An arginine on a strand of the target, a thioesterase superfamily protein from Anaeromyxobacter, met the starting antibody Fv in three ways: a salt bridge, a backbone hydrogen bond and aromatic packing. The site extended from this strand to the target's N-terminus and nearby helices. All structures and outcomes here were computed, and none was confirmed by experiment.

Target sequence: MAFRIRQPVRHPDVDRAGIVYFPRFYDFFHRALEDFFTAEVGIPFWDLGDQLKVALPVVRIETDFEKPLQHGDAVTIQLTTLHIGAHSISIRYDVFRPNEADAAASSTIVLCCIEVPAWKKAPIPPEIRAAFEKHRV

Starting Fv: VH: QVQLVQSGAEVKKPGASVKVSCKASGYTFTYYYIHWVRQAPGQGLEWMGYINPRRSYTKYNEKFRGKATMTSDTSASTAYMELSSLRSDDTAVYYCARSENPDDPLEYWGQGTTVTVSS VL: DIVMTQSPSTLSASVGDRVTITCKASQDTYGFRAWYQQKPGKAPKLLISDIGSLQSGVPSRFSGSGSGTEFTLTISSLQPDDFATYFCQQSNRGLSTFGQGTKLEIK

The predicted pose of the binder on its target:
Amino acid sequence: MAFRIRQPVRHPDVDRAGIVYFPRFYDFFHRALEDFFTAEVGIPFWDLGDQLKVALPVVRIETDFEKPLQHGDAVTIQLTTLHIGAHSISIRYDVFRPNEADAAASSTIVLCCIEVPAWKKAPIPPEIRAAFEKHRV
Amino acid sequence: QVQLVQSGAEVKKPGASVKVSCKASGYTFTYYYIHWVRQAPGQGLEWMGYINPRRSYTKYNEKFRGKATMTSDTSASTAYMELSSLRSDDTAVYYCARSENPDDPLEYWGQGTTVTVSS
Amino acid sequence: DIVMTQSPSTLSASVGDRVTITCKASQDTYGFRAWYQQKPGKAPKLLISDIGSLQSGVPSRFSGSGSGTEFTLTISSLQPDDFATYFCQQSNRGLSTFGQGTKLEIK
Repeated sequence: MAFRIRQPVRHPDVDRAGIVYFPRFYDFFHRALEDFFTAEVGIPFWDLGDQLKVALPVVRIETDFEKPLQHGDAVTIQLTTLHIGAHSISIRYDVFRPNEADAAASSTIVLCCIEVPAWKKAPIPPEIRAAFEKHRV
Repeated sequence: QVQLVQSGAEVKKPGASVKVSCKASGYTFTYYYIHWVRQAPGQGLEWMGYINPRRSYTKYNEKFRGKATMTSDTSASTAYMELSSLRSDDTAVYYCARSENPDDPLEYWGQGTTVTVSS
Repeated sequence: DIVMTQSPSTLSASVGDRVTITCKASQDTYGFRAWYQQKPGKAPKLLISDIGSLQSGVPSRFSGSGSGTEFTLTISSLQPDDFATYFCQQSNRGLSTFGQGTKLEIK
């Protein structure tokens, strides 16, 4: 199963040619992650430190850009889980232009679970693990 | 096969409360969202909100915040929607429906529960 | 708040006619879109997800299209079984809105 959101491409996201600047993709992926936490985990991403005493810093990103994104319509951001370790989660993001089956961009982003405030590796909390296990491919 | 079976019709007086149930079968209950949709007599459909049963996370149409309370019992594979302080304009058919993601279309529906509020 | 306005509110047509129902959003939400059919005394039935993806078991005479704030449902050759009320829906960021409905009456 894949988690999906719709992400509008807005004027600030594009250059003068109307093409999305590549750093904006990572903002799109992070918004999908925030929505995933709110809906699938039931704990807003920004509250993880307060509620579960953990943080999930990014430790690795690999991204392929296949097609440009343009101002106007919205793209679909699809989130799936590639791997869950004791302390890490490998997330796959795929970006689809409207009515297209092939991804315009794909990214693998690895998160590491850290206990706060101590900033030590920690086990992935069960609430988080369950949500990401649902979407494992 | 996916099935949503709702509780039976209710007749209530103004000021009372009602709790409608939606029993799910044929799928993993905690993997899907349950939405509630109302339809007043002769009127259109009105989205009320949803629940994620895994964490009991809810999202409400603001019109119904404070009026409706959505809960679930994962051990019974059942979602509930409670309406408080009933008024005559709460008279409607109330549907539960399932989606895979919060913005996905409502592919499976319960049969509806008629709630009638009369003095 | 997003208002979804369907037109017409009521449509009378004959078997074999081509009919079109239009849904207009008060502003472009860039959301997911759907069309539902509802027969008297029954729950709504999903016909089309997003712009034009037919659900399994839905006859090919049903089609959807649209862009921006406006999207449509078309029945290319109306059949007796198509007598019903039709609803559009838009959803974004977990918030959903239905149109007020279009009653399709067969002459």

Numbering runs sequentially along each chain. Binder residues are marked VH or VL, and the template is the best design at each step.

## VL position 31

Mutating VL glycine 31 to aspartate was predicted to impair binding severely. The glycine backbone had hydrogen-bonded to target Arg6, whereas the variant could not be placed reliably. An acid near an arginine can look attractive, but this loop may have lacked room for a side chain.

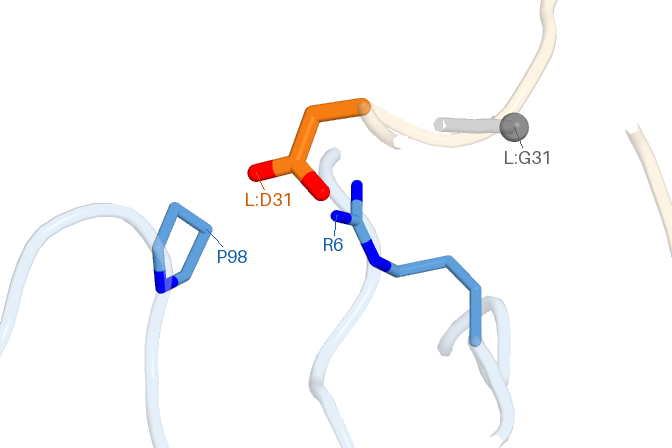
VL glycine 31 to aspartate, overlaid on the template's pose, with the old residue gray, the new orange, and target Arg6 and Pro98 blue. In every panel, a dashed line is a polar contact in that particular model; the text counts only contacts that most of the models share.

## VL position 32

VL phenylalanine 32 to tryptophan was expected to enhance affinity, and this variant became the template. Phenylalanine had rested against target Ile5 and Arg6; tryptophan kept both contacts and added Arg4. Its larger ring probably covered more of the strand, where long arginine side chains offer packing surface as well as charge.

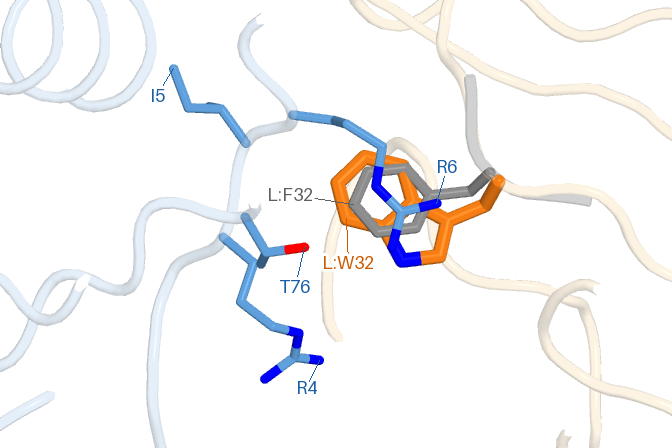
VL phenylalanine 32 to tryptophan, with target Arg4, Ile5, Arg6 and Thr76.

## VH position 104

VH aspartate 104 to leucine was predicted to be strongly deleterious. Aspartate had formed a salt bridge with target Arg4, and no dependable binding arrangement emerged with leucine. A hydrocarbon side chain presumably left that positive charge poorly compensated.

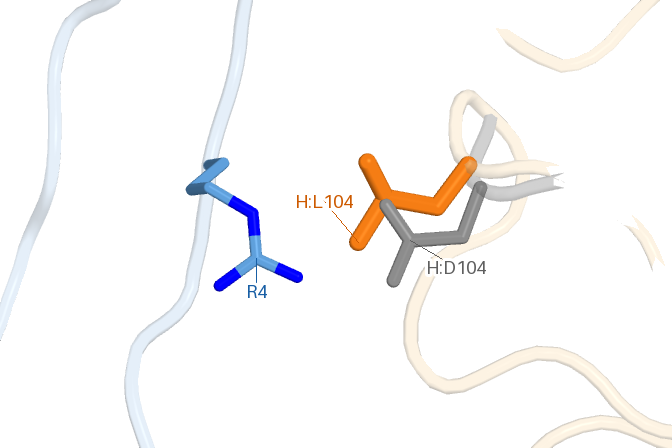
VH aspartate 104 to leucine, overlaid on the template's pose beside target Arg4.

## VH position 52

The variant carrying VH asparagine 52 to glutamate greatly underperformed in silico. Asparagine had hydrogen-bonded to the backbone of target Ala39, but the variant's placement was uncertain. Glutamate cannot donate a hydrogen bond to a carbonyl, and it may also have repelled target Glu40.

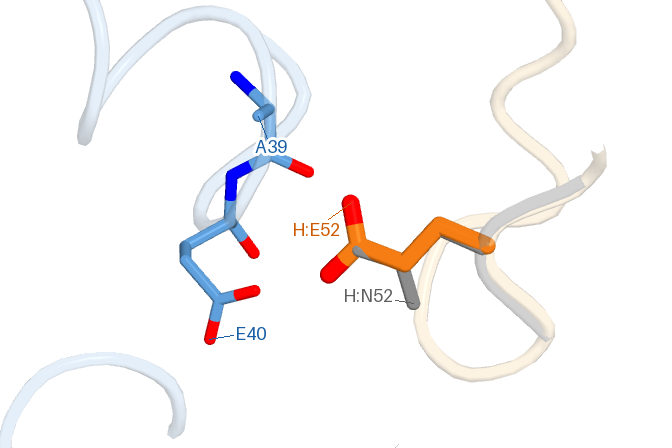
VH asparagine 52 to glutamate, overlaid on the template's pose near target Ala39 and Glu40.

## VH positions 31 and 55

Together, VH tyrosine 31 to arginine and VH arginine 55 to tyrosine were expected to reduce affinity sharply. VH Tyr31 had contacted target Met1 and Lys134, while VH Arg55 had bonded to the target's Val41 backbone and touched Ile43 and Glu127. The variant gave no trustworthy complex. Repulsion from Lys134 or crowding by the new ring was plausible, but the mutations' effects could not be separated.

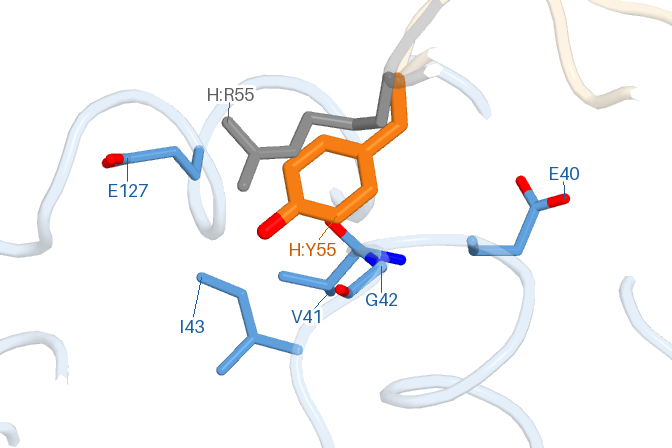
VH arginine 55 to tyrosine, overlaid on the template's pose near target Val41, Ile43 and Glu127.

## VH position 33 and VL position 31

Combining VH tyrosine 33 to glycine with VL glycine 31 to serine was expected to give a much weaker binder. The tyrosine had packed against and hydrogen-bonded to target Ala39 and Glu40, and the VL glycine had bonded to target Arg6. How the variant would sit was unresolved. Losing the ring, crowding the VL loop, or both could have been responsible.

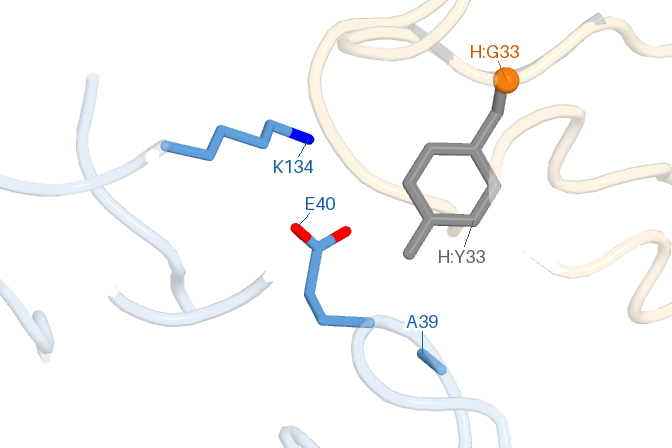
VH tyrosine 33 to glycine, overlaid on the template's pose with target Ala39, Glu40 and Lys134.

## VH positions 31 and 54

VH tyrosine 31 to asparagine with VH arginine 54 to leucine was predicted to improve binding, and both were carried forward. Asparagine preserved the packing against target Met1 and Lys134 and the backbone hydrogen bond to Lys134. The arginine had made a salt bridge and a hydrogen bond with target Glu40, but lay close to the positive Lys134. Leucine instead packed against target Ala131, while VH Tyr33 lost its packing with target Ala39. Relief of repulsion may have outweighed these losses, although neither mutation was tested alone.

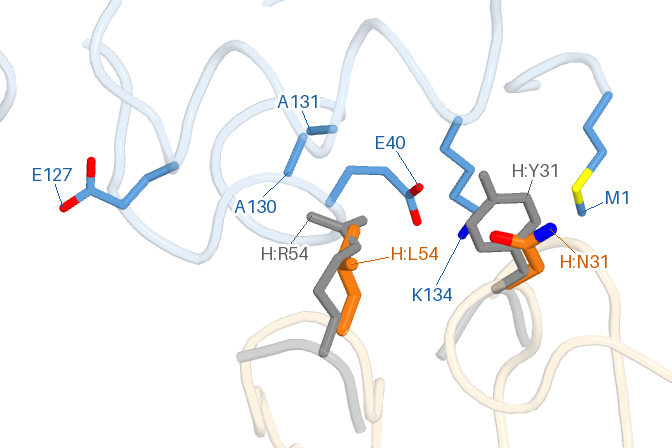
VH tyrosine 31 to asparagine and arginine 54 to leucine, with target Met1, Glu40, Ala131 and Lys134.

## VH position 101

A large drop in affinity was expected for VH asparagine 101 to aspartate. Asparagine had hydrogen-bonded to the backbone of target Ala2 and Arg4 and packed against Phe3 and Arg4; with aspartate, the modelled complex was unreliable. The two side chains are nearly identical in shape, which pointed to the lost amide donor or the added charge.

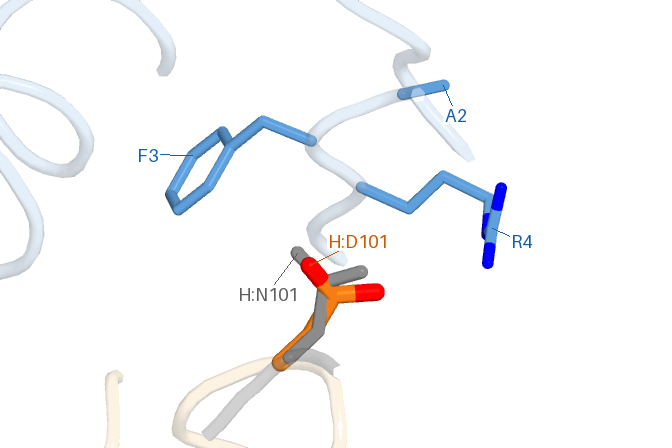
VH asparagine 101 to aspartate, with target Ala2, Phe3 and Arg4.

## VL position 33

VL arginine 33 to leucine underperformed the template by a wide margin in silico. Neither residue touched the target consistently. Elsewhere, VH Arg55 lost its hydrogen bond to target Val41, while VH Asn52 gained one to target Glu40 and VH Leu54 reached target Lys134. These shifts did not readily explain so large an effect.

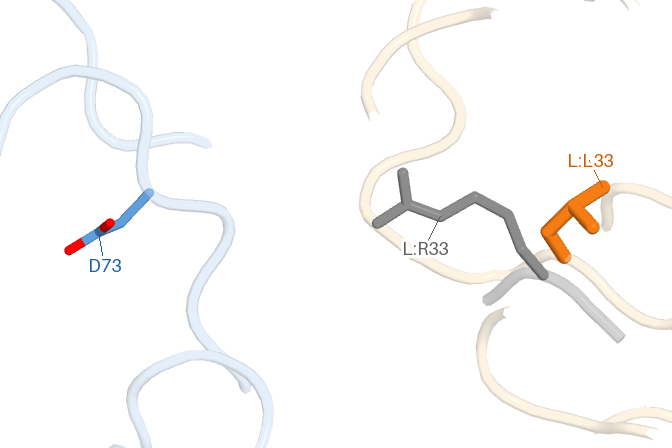
VL arginine 33 to leucine, with target Asp73.

## VH positions 55 and 101

Pairing VH arginine 55 to isoleucine with VH asparagine 101 to glutamate was predicted to be highly deleterious. Both original residues had hydrogen-bonded to the target backbone, the first at Val41 and the second at Ala2 and Arg4. The variant found no convincing orientation, perhaps because neither new side chain could donate such bonds, though each mutation's share was unknown.

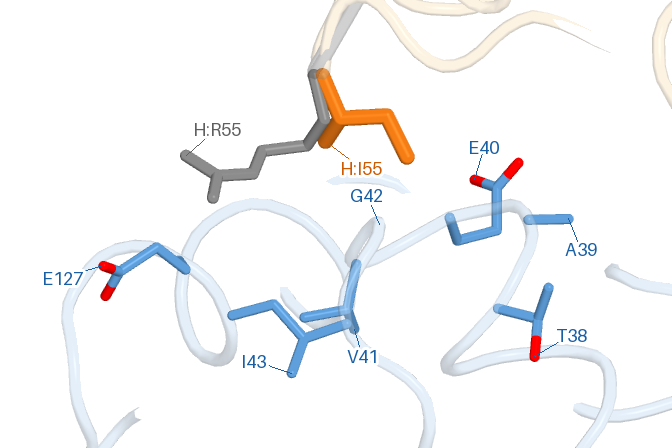
VH arginine 55 to isoleucine, overlaid on the template's pose near target Val41, Gly42 and Glu127.

## VL position 50, arginine

VL aspartate 50 to arginine was predicted to impair binding greatly. Aspartate had formed a salt bridge with target Arg6, and reversing its charge left the complex poorly defined. The loss of that pairing was the likely cause, possibly compounded by repulsion.

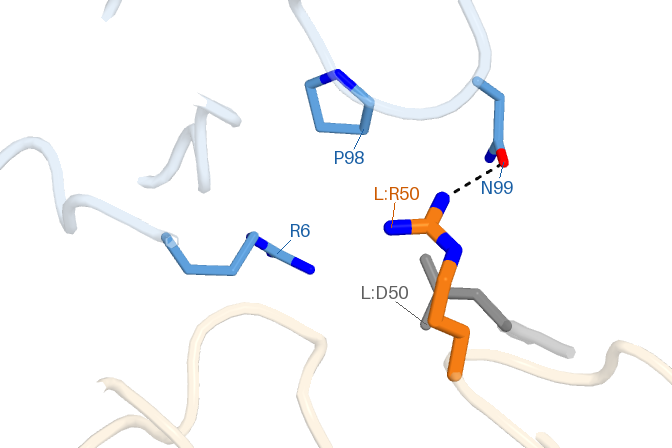
VL aspartate 50 to arginine, with target Arg6, Pro98 and Asn99.

## VL position 50, tyrosine

With VL aspartate 50 mutated to tyrosine, the Fv was expected to be a far weaker binder. Again its position on the target was uncertain. Since a neutral replacement also fared poorly, the salt bridge to target Arg6 itself appeared to matter, although both substitutes were also bulkier.

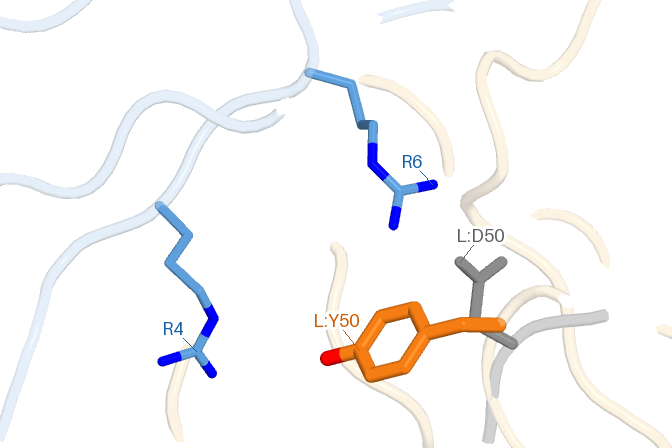
VL aspartate 50 to tyrosine, overlaid on the template's pose with target Arg4 and Arg6.

## VL position 30

VL tyrosine 30 to glutamate was expected to reduce affinity. Tyrosine had lain against target Pro8 and Ala74, whereas glutamate reached only Pro8. VH Leu54, Arg55 and Tyr57 also lost contacts, and VL Arg93 came near the like-charged target Arg31. A ring probably suited this small nonpolar patch better than a carboxylate.

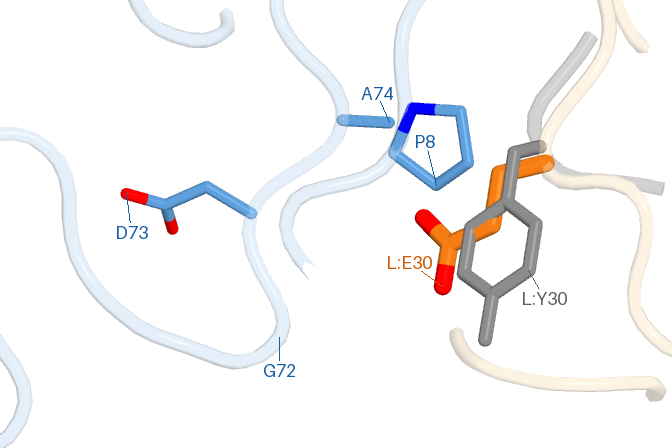
VL tyrosine 30 to glutamate, with target Pro8, Gly72, Asp73 and Ala74.

## VH position 55

VH arginine 55 to asparagine was predicted to be beneficial and was kept. Arginine had bonded to the backbone of target Val41 and packed against Val41 and Glu127. Asparagine bonded to the backbones of Ala39, Glu40 and Val41 and packed against Val41 and Gly42, while VH Tyr33 regained its packing with target Ala39. The end of a helix exposes carbonyls, which the short amide seemed well placed to satisfy.

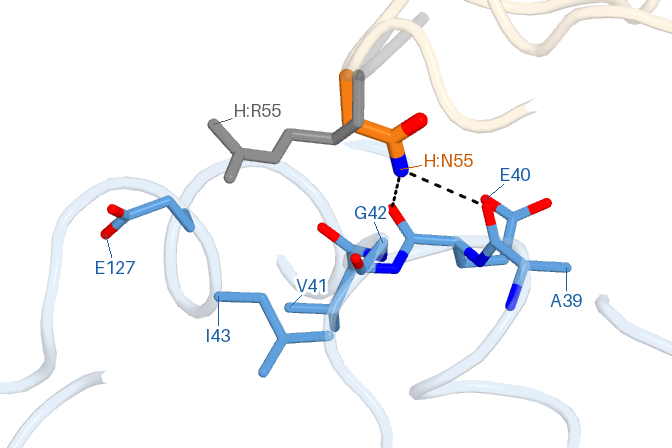
VH arginine 55 to asparagine, with target Ala39, Glu40, Val41 and Gly42.

## The resulting design

The best design combined VH Asn31, Leu54 and Asn55 with VL Trp32. It far outperformed the starting Fv in silico, with a confidently predicted interface.

Final Fv: VH: QVQLVQSGAEVKKPGASVKVSCKASGYTFTNYYIHWVRQAPGQGLEWMGYINPLNSYTKYNEKFRGKATMTSDTSASTAYMELSSLRSDDTAVYYCARSENPDDPLEYWGQGTTVTVSS VL: DIVMTQSPSTLSASVGDRVTITCKASQDTYGWRAWYQQKPGKAPKLLISDIGSLQSGVPSRFSGSGSGTEFTLTISSLQPDDFATYFCQQSNRGLSTFGQGTKLEIK

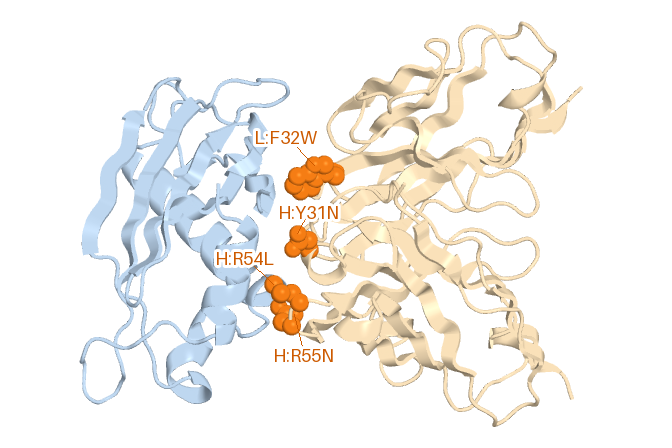
The final complex, with the target pale blue, the binder pale orange and the mutated side chains as orange spheres.

Along the target's N-terminal strand, the predictions favored acids at VH 104 and VL 50 for target Arg4 and Arg6, and a neutral amide at VH 101 for the backbone. They also favored a large aromatic ring at VL 32, tyrosine at VL 30 and glycine at VL 31.

Around target Ala39 to Val41, they favored asparagines at VH 52 and 55 beside the retained VH Tyr33. Near target Lys134, they preferred leucine at VH 54, which finally rested against target Ala130, jointly with asparagine at VH 31.

The predictions argued against replacing backbone-binding amides with acids, removing the acidic partners of target Arg4 and Arg6, or assuming that VL Arg33 was dispensable because it made no steady contact.